The target is a DUF1048 domain-containing protein from Amylolactobacillus. Its site was a mostly helical surface where hydrophobic side chains lay among acidic and polar ones, and the starting design, a 72-residue minibinder, met it with the second of its helices.

Target sequence: MENILKKLVGDKKEYSEYKARLAKLPHDYAVAYAAIERYIYNFAAGDGIMTVIYDGLGIFEQAAADNVPLKDVVGEDSVEFATELVNNYPEQMWIVKQQNKLRRTIKELE

Starting binder: SKKGRPPTKEEKEEIKEREKEIKQTEKEIKQLKEEIANLPKSDSAEAAAKRRKIYLKQPRVEHLKRLIKDIQ

Folding the sequences together gives this model.
């Protein structure tokens, strides 16, 4: 998992700052977010995924600062939460880029 | 493309669409905050669900702003 992340990350300084921020979360928040990160990497590819990963950490940081219980941040279905997070960034998704390329190619033949 | 030139017609249309989404999403966030304020308990399951929606919508607004900035 971490080796895949390193291959996808273009800016080592930004990734190092992310890791430091993740480590500062309360333990349960950090464990939960690391699990969400691992989940997202199994279903998304491309360098744009780091935008999703970095922005998602901000949600957990804000929730911890607001004393929002972890269960209320993630909800009853952590997969649903992760899916909604990823879907907020369609412009970053490799599969969406491929879909748009296909659509464009076919439209040009009309 | 390096910034310093006027946006193209296509770039102007993209900016308009993203600004429209920003305004709609900000309106949704405002409405959710008002709904939470009107709930009898701030720690209810209903309040938590609305708060979670806000948490997910806020980064979308910031991302759209970054996409606009990258055009300009």
């Amino acid at each position: 998992m971490e080796n895949i992340l390193k291959k996808l990350v273009g800016d080592k300084k930004e990734y190092s700052e992310y890791k430091a921020r993740l480590a500062k979360l309360p333990h349960d928040y950090a464990v939960a977010y690391a699990a969400i990160e691992r989940y997202i990497y199994n279903f998304a590819a491309g360098d744009g995924i780091m935008t999703v990963i970095y922005d998602g950490l901000g949600i957990f940081e804000q929730a911890a600062a607001d004393n929002v219980p972890l269960k209320d941040v993630v909800g009853e279905d952590s997969v649903e939460f992760a899916t909604e997070l990823v879907n907020n960034y369609p412009e970053q998704m490799w599969i969406v880029k491929q879909q748009n390329k296909l659509r464009r190619t076919i439209k040009e033949l009309e | 493309s390096k910034k310093g030139r006027p946006p193209t017609k296509e770039e102007k249309e993209e900016i308009k669409e993203r600004e429209k989404e920003i305004k709609q999403t900000e309106k949704e966030i405002k409405q959710l905050k008002e709904e939470i304020a009107n709930l009898p308990k701030s720690d209810s399951a209903e309040a938590a669900a609305k708060r979670r929606k806000i948490y997910l919508k806020q980064p979308r607004v910031e991302h759209l702003k970054r996409l606009i900035k990258d055009i300009q």

All structures and binding outcomes here were computed, and none was measured. Each candidate was made from the best design so far, called the parent, and compared with it.

Candidate 1 combined A48E, L56V and R66P in helix 2, which sharply reduced predicted binding. No reliable complex could be modelled. In the parent, binder Ala48 had rested on target Asp72, binder Leu56 on target Phe81, Glu84 and Leu85, and binder Arg66 had formed a salt bridge with target Asp55. Charge repulsion, a shorter hydrophobic side chain and a helix-breaking proline were all plausible causes.

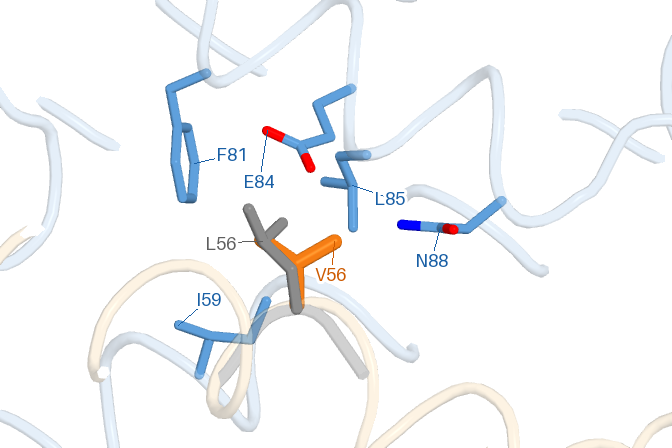
L56V near target Phe81, Glu84 and Leu85, with the old side chain gray, the new one orange and target residues blue. Throughout, dashed lines are the polar contacts of just the one model drawn; the text goes by what most predictions agree on, which may be fewer bonds.

With R52I, L56I and R66Q introduced in candidate 2, predicted affinity fell steeply, again without a dependable pose. Binder Arg52 had hydrogen-bonded to the backbone of target Asp72 and lain against target Val73, Val74, Gly75 and Phe81. An isoleucine side chain cannot donate that bond, though the changes at binder positions 56 and 66 may also have mattered.

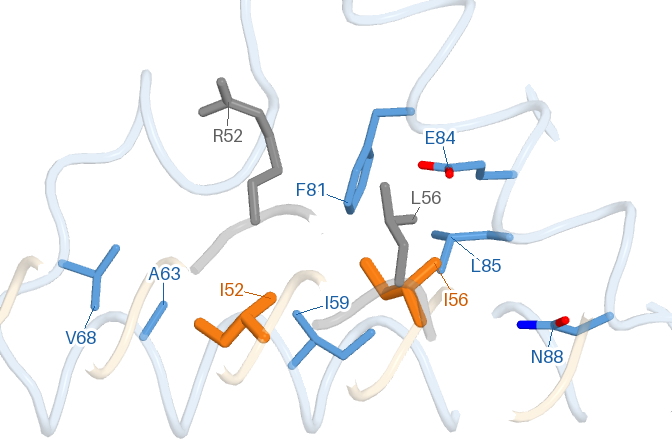
L56I and R52I, with target Ile59, Val68, Phe81 and Leu85.

Candidate 3, carrying R52H, L56T and R60Q, was predicted to associate far less readily than the parent. Its placement was uncertain. Binder Arg60 had hydrogen-bonded to the backbone of target Asn88 and paired with target Glu91. Shortening both arginines and putting polar threonine against a hydrophobic patch probably removed several supports at once.

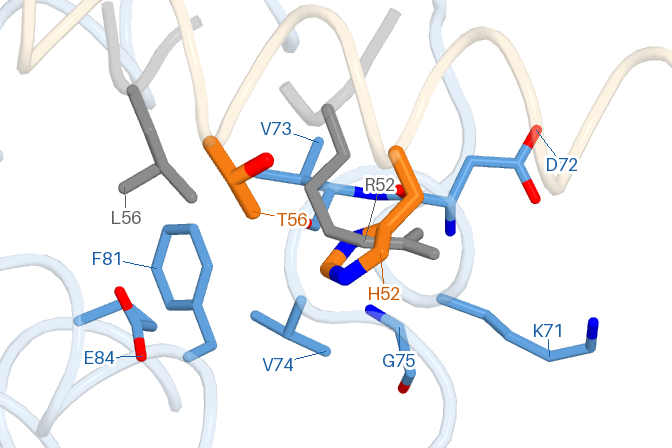
R52H and L56T, with target Asp72, Val73, Phe81 and Glu84.

Next to the parent, candidate 4, the R18K variant, was predicted to bind better. Binder position 18, in helix 1, only grazed target Glu91 as either arginine or lysine, so the contacts did not explain the gain. R18K was carried forward.

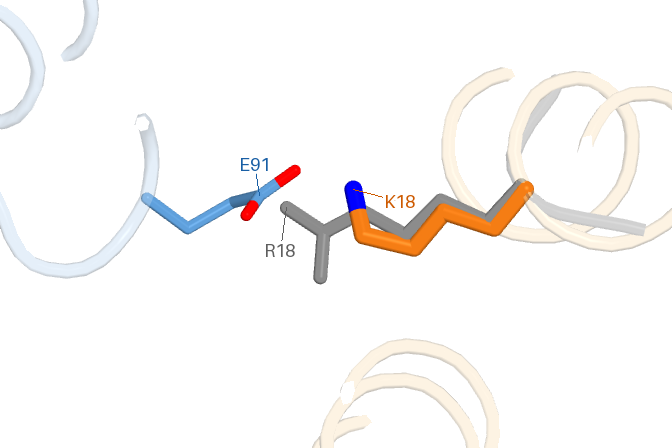
R18K near target Glu91, with the parent superimposed on the variant's pose.

In candidate 5, R52E alone greatly reduced predicted binding. The model no longer settled on a pose. Glutamate could not replace the hydrogen bond from binder Arg52 to the target backbone, and it would bring negative charge toward target Asp72 and Glu84. The arginine's reach, charge and hydrogen bonding all seemed suited to this spot.

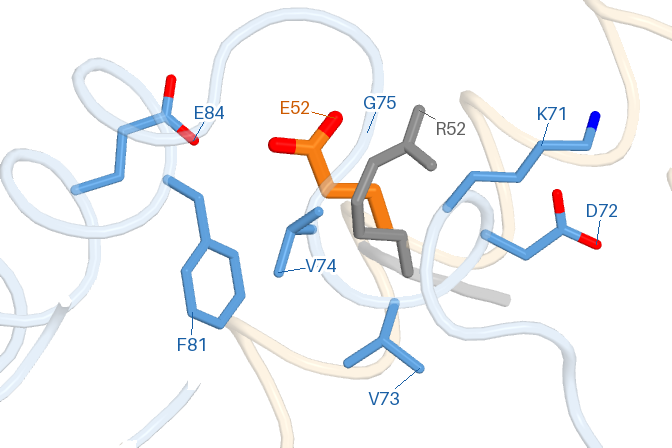
R52E, with target Asp72, Val73, Val74, Phe81 and Glu84.

When candidate 6 introduced E10D, R52L and R60E, computed affinity dropped heavily, and no trustworthy complex emerged. Binder Glu10, in helix 1, had made no stable contact, so the arginines were the likelier explanation. Leucine at binder position 52 offered packing without hydrogen bonding, and Glu60 would face the like charge of target Glu91.

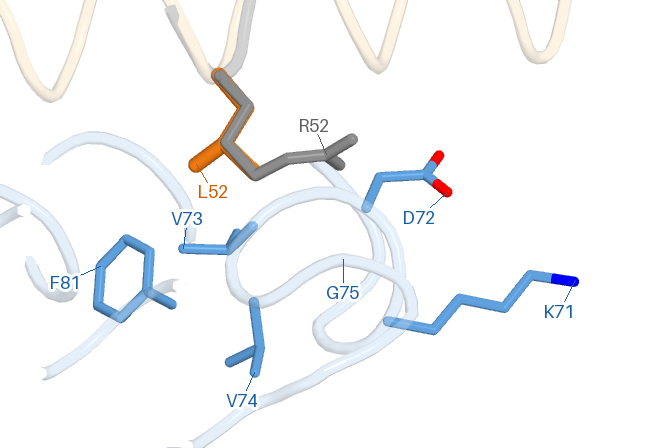
R52L superimposed on the parent's pose, near target Asp72, Val73 and Phe81.

The P59Y variant, candidate 7, was expected to associate about as readily as the parent. Binder Pro59, in helix 2, had touched target Ile59, and tyrosine extended that packing to target Asp55 and Gly58. However, binder Arg52 came away from target Val73 and Gly75, and binder Tyr55 from target Val68. The gains and losses may have cancelled, and the parent was retained.

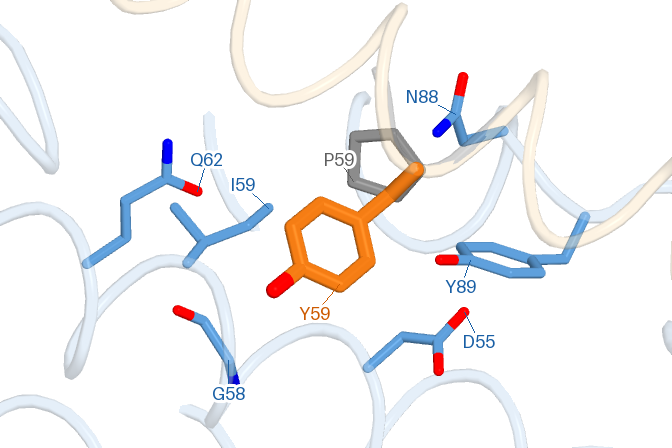
P59Y, with target Asp55, Gly58 and Ile59.

Compared with the parent, candidate 8, with K18L, bound far worse in the prediction. The faint contact of binder Lys18 with target Glu91 disappeared. Binder Leu67 also left Glu91, while binder His63 gained a hydrogen bond to it and lost target Gln92, and binder Pro59 reached target Asp55. These shifts hardly accounted for so large a drop, although positive charge may have helped near this acidic surface.

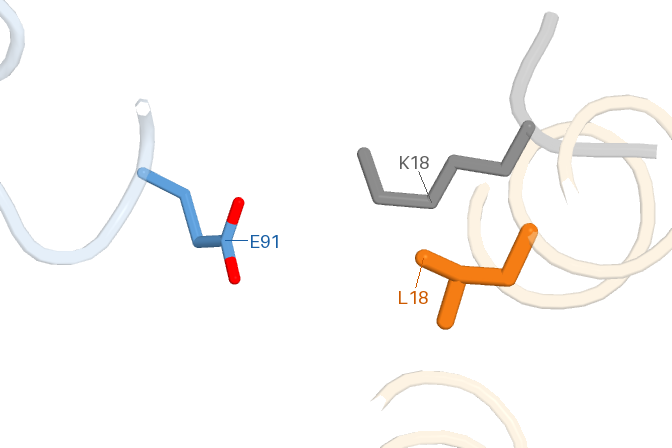
K18L, with target Glu91.

In candidate 9, E10D, Y55R and L67A left predicted binding essentially unaltered. Binder Tyr55, in helix 2, had packed against target Ile59, Gln62, Ala63 and Val68 and hydrogen-bonded to target Asp66. Arginine kept only the Ile59 contact but reached the backbone of target Asp72, which perhaps compensated. Binder Ala67 lost the leucine's contact with target Glu91, and binder Asp10 stayed clear of the target. None was kept.

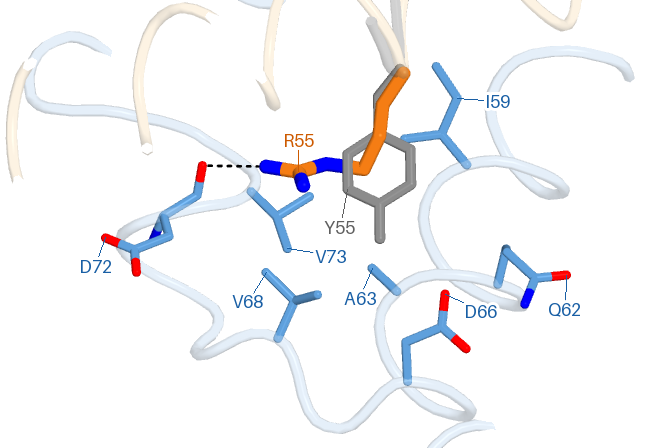
Y55R, with target Ile59, Asp66, Val68 and Asp72.

With Q31E, A45E and P59D introduced in candidate 10, predicted affinity rose. Binder Asp59 preserved the packing on target Ile59, added packing on target Tyr89 and hydrogen-bonded to target Asn88 and Tyr89, bonds that proline had not made. It was the likeliest contributor, though it was never tested alone. Binder Glu31, in helix 1, made no lasting contact, and binder Glu45, in helix 2, sat close to the like charge of target Glu76. All three passed into the new parent.

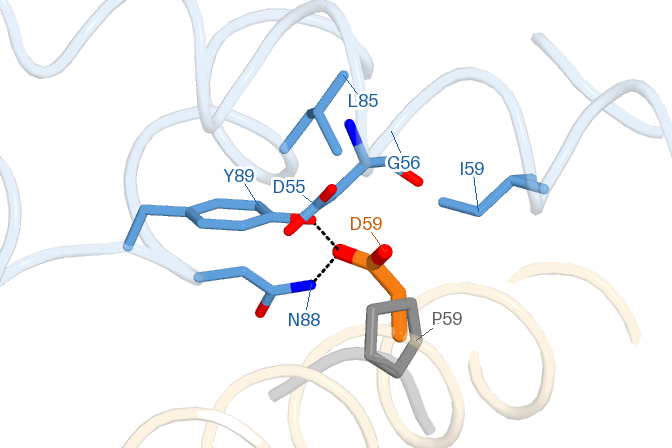
P59D, with target Ile59, Asn88 and Tyr89.

Candidate 11, bearing E10V, E62N and R66N, was modelled as associating more readily than the parent. Binder Glu10 had by then been brushing target Arg104, and valine packed against both Arg104 and Lys107, presumably along their hydrocarbon stems. Binder position 62 stayed out of contact. Binder Asn66 gave up the salt bridge to target Asp55, while binder His63 gained a hydrogen bond to target Glu91. No one mutation could be credited, but that salt bridge appeared dispensable here. This candidate became the parent.

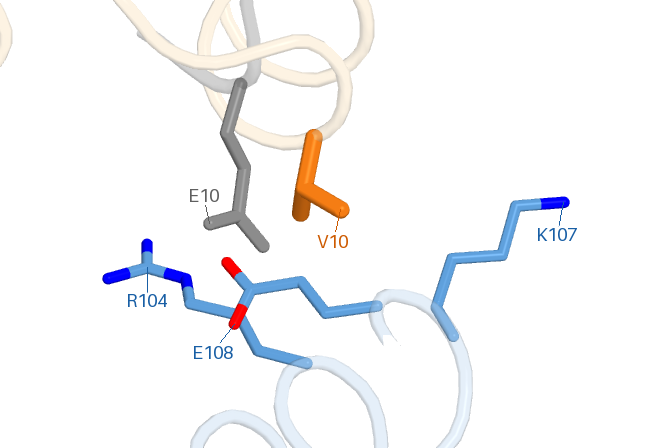
E10V, with target Arg104, Lys107 and Glu108.

Against this parent, candidate 12, with Y55W, D59K and H63Y, was predicted to bind worse. Binder Trp55 reached target Val73 but lost the hydrogen bond to target Asp66, and binder Lys59 lost those to target Asn88 and Tyr89. Binder Tyr63 packed more widely than histidine, reaching target Thr51, and hydrogen-bonded to target Gln92 in place of Glu91. Binder Arg52 and Leu56 both left target Phe81, suggesting that the larger side chains had unseated the helix.

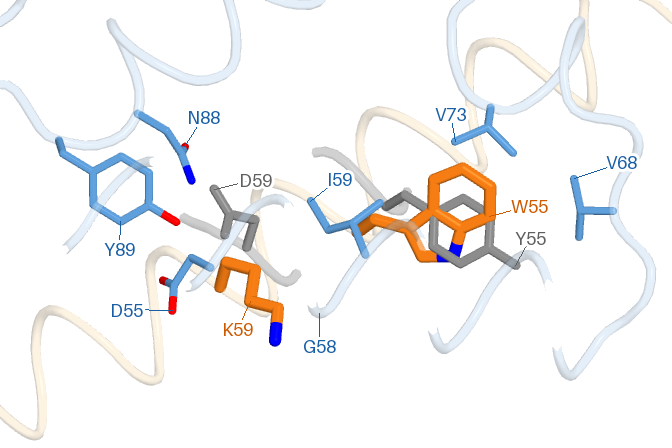
Y55W and D59K, with target Asp55, Ile59, Val73, Asn88 and Tyr89.

In candidate 13, L67N reduced predicted binding. Binder Leu67, near the end of helix 2, had packed on target Glu91, and asparagine hydrogen-bonded to it instead. Binder Arg60 lost its salt bridge to that glutamate, and binder His63 shifted its packing from target Gln92 to Glu91. The new bond seemed a poor exchange for the salt bridge.

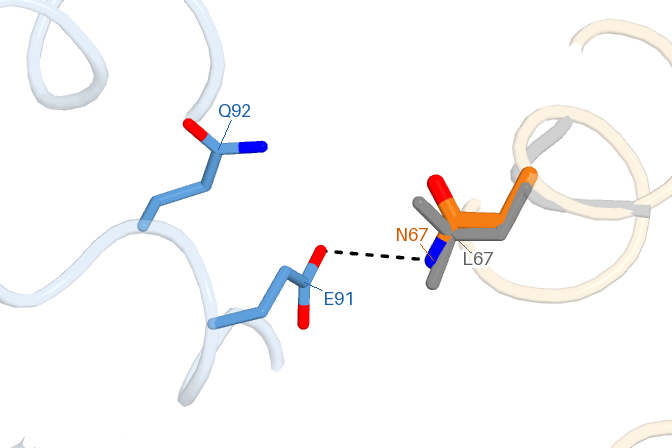
L67N, with target Glu91 and Gln92.

Once L56Y was introduced in candidate 14, modelled affinity fell sharply. Binder Tyr56 still touched target Phe81 and Glu84 and kept its backbone hydrogen bond to target Asn88, but lost target Leu85. Binder Arg52 also separated from target Val74 and Phe81. The ring was probably too bulky for the space leucine had filled.

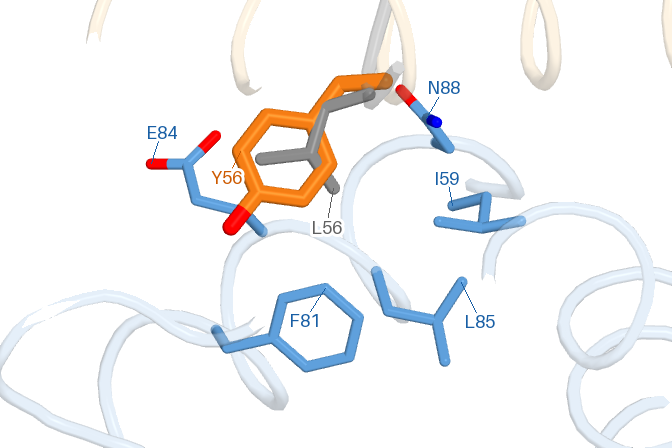
L56Y, with target Phe81, Glu84, Leu85 and Asn88.

Candidate 15, the A48K variant, was computed to associate about as readily as the parent. Lysine added a salt bridge to the alanine's packing on target Asp72, and binder Glu45 no longer sat near that aspartate, but binder Arg52 lost target Phe81. A charge pair at the edge of the site may have been worth little in water, or been offset by the lost packing. The parent stayed.

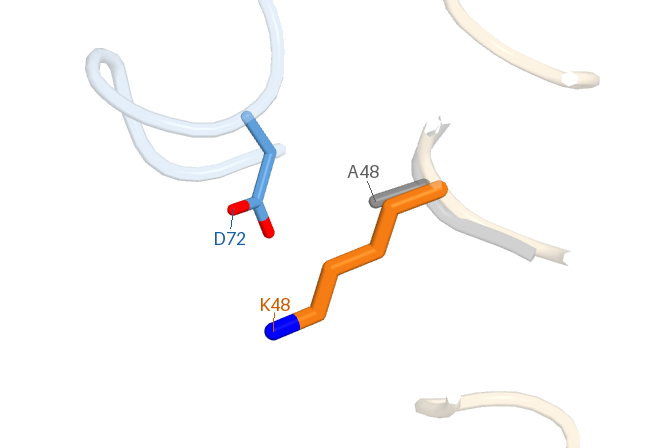
A48K, with target Asp72.

Next to the parent, candidate 16, with R60A, was predicted to bind worse. Binder Ala60 still touched target Asn88, but the arginine's hydrogen bond to the Asn88 backbone, its packing on target Pro90 and its salt bridge with target Glu91 were gone. This single mutation suggested that the long, charged side chain contributed in its own right.

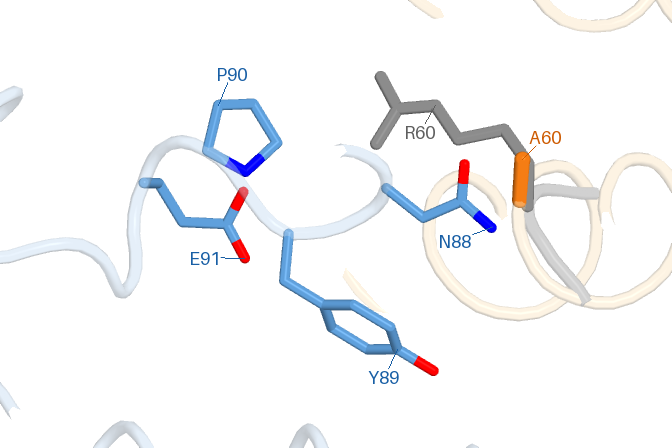
R60A, with target Asn88, Pro90 and Glu91.

In candidate 17, E14F, A48Y and R60I together strongly reduced predicted binding. No credible pose was obtained. Binder Glu14, in helix 1, had formed a salt bridge with target Arg104, which phenylalanine could not maintain. Binder Ile60 likewise could not pair with target Glu91, and binder Tyr48 may have crowded target Asp72. Their separate effects were unknown.

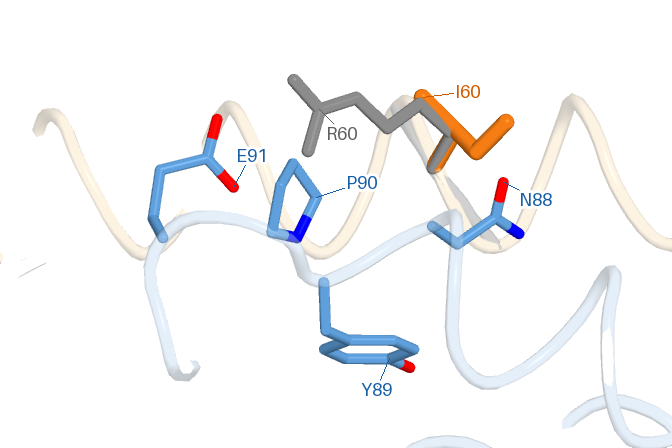
R60I superimposed on the parent's pose, near target Asn88, Pro90 and Glu91.

The best design was candidate 11, which differed from the start by E10V, R18K, Q31E, A45E, P59D, E62N and R66N. It was predicted to bind far better than the starting design, and its interface was modelled with confidence.

Final binder: SKKGRPPTKVEKEEIKEKEKEIKQTEKEIKELKEEIANLPKSDSEEAAAKRRKIYLKQDRVNHLKNLIKDIQ

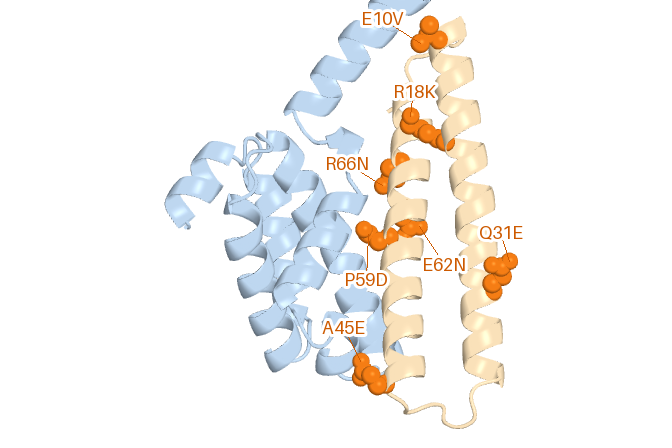
The final complex, with the target pale blue, the binder pale orange and side chains that differ from the start as orange spheres.

Overall, the predictions favored an interface carried by binder positions 52, 56 and 60 along one face of helix 2. They called for arginine at 52 to reach the backbone of target Asp72, leucine at 56 to fit against target Phe81 and Leu85, and arginine at 60 to engage target Asn88 and Glu91. Every candidate that replaced one of these fared worse, and single mutations supported each position.

Around that core, the best model used binder Asp59 to hydrogen-bond to target Asn88 and Tyr89, binder Tyr55 to cover target Ile59 and Val68, and binder His63 and Leu67 beside target Glu91. In helix 1, Val10 and Glu14 met target Arg104. Most of these choices were tested only in combination, and binder positions 48, 55, 59 and 66 tolerated some variation. Lysine was favored at binder position 18 despite its slight contact.

The predictions argued against an acid at binder position 52, a bulky ring at 56, a short side chain at 60, leucine at 18 and asparagine at 67. Added contacts brought no predicted gain when they cost the packing of binder Arg52 or the salt bridge of binder Arg60.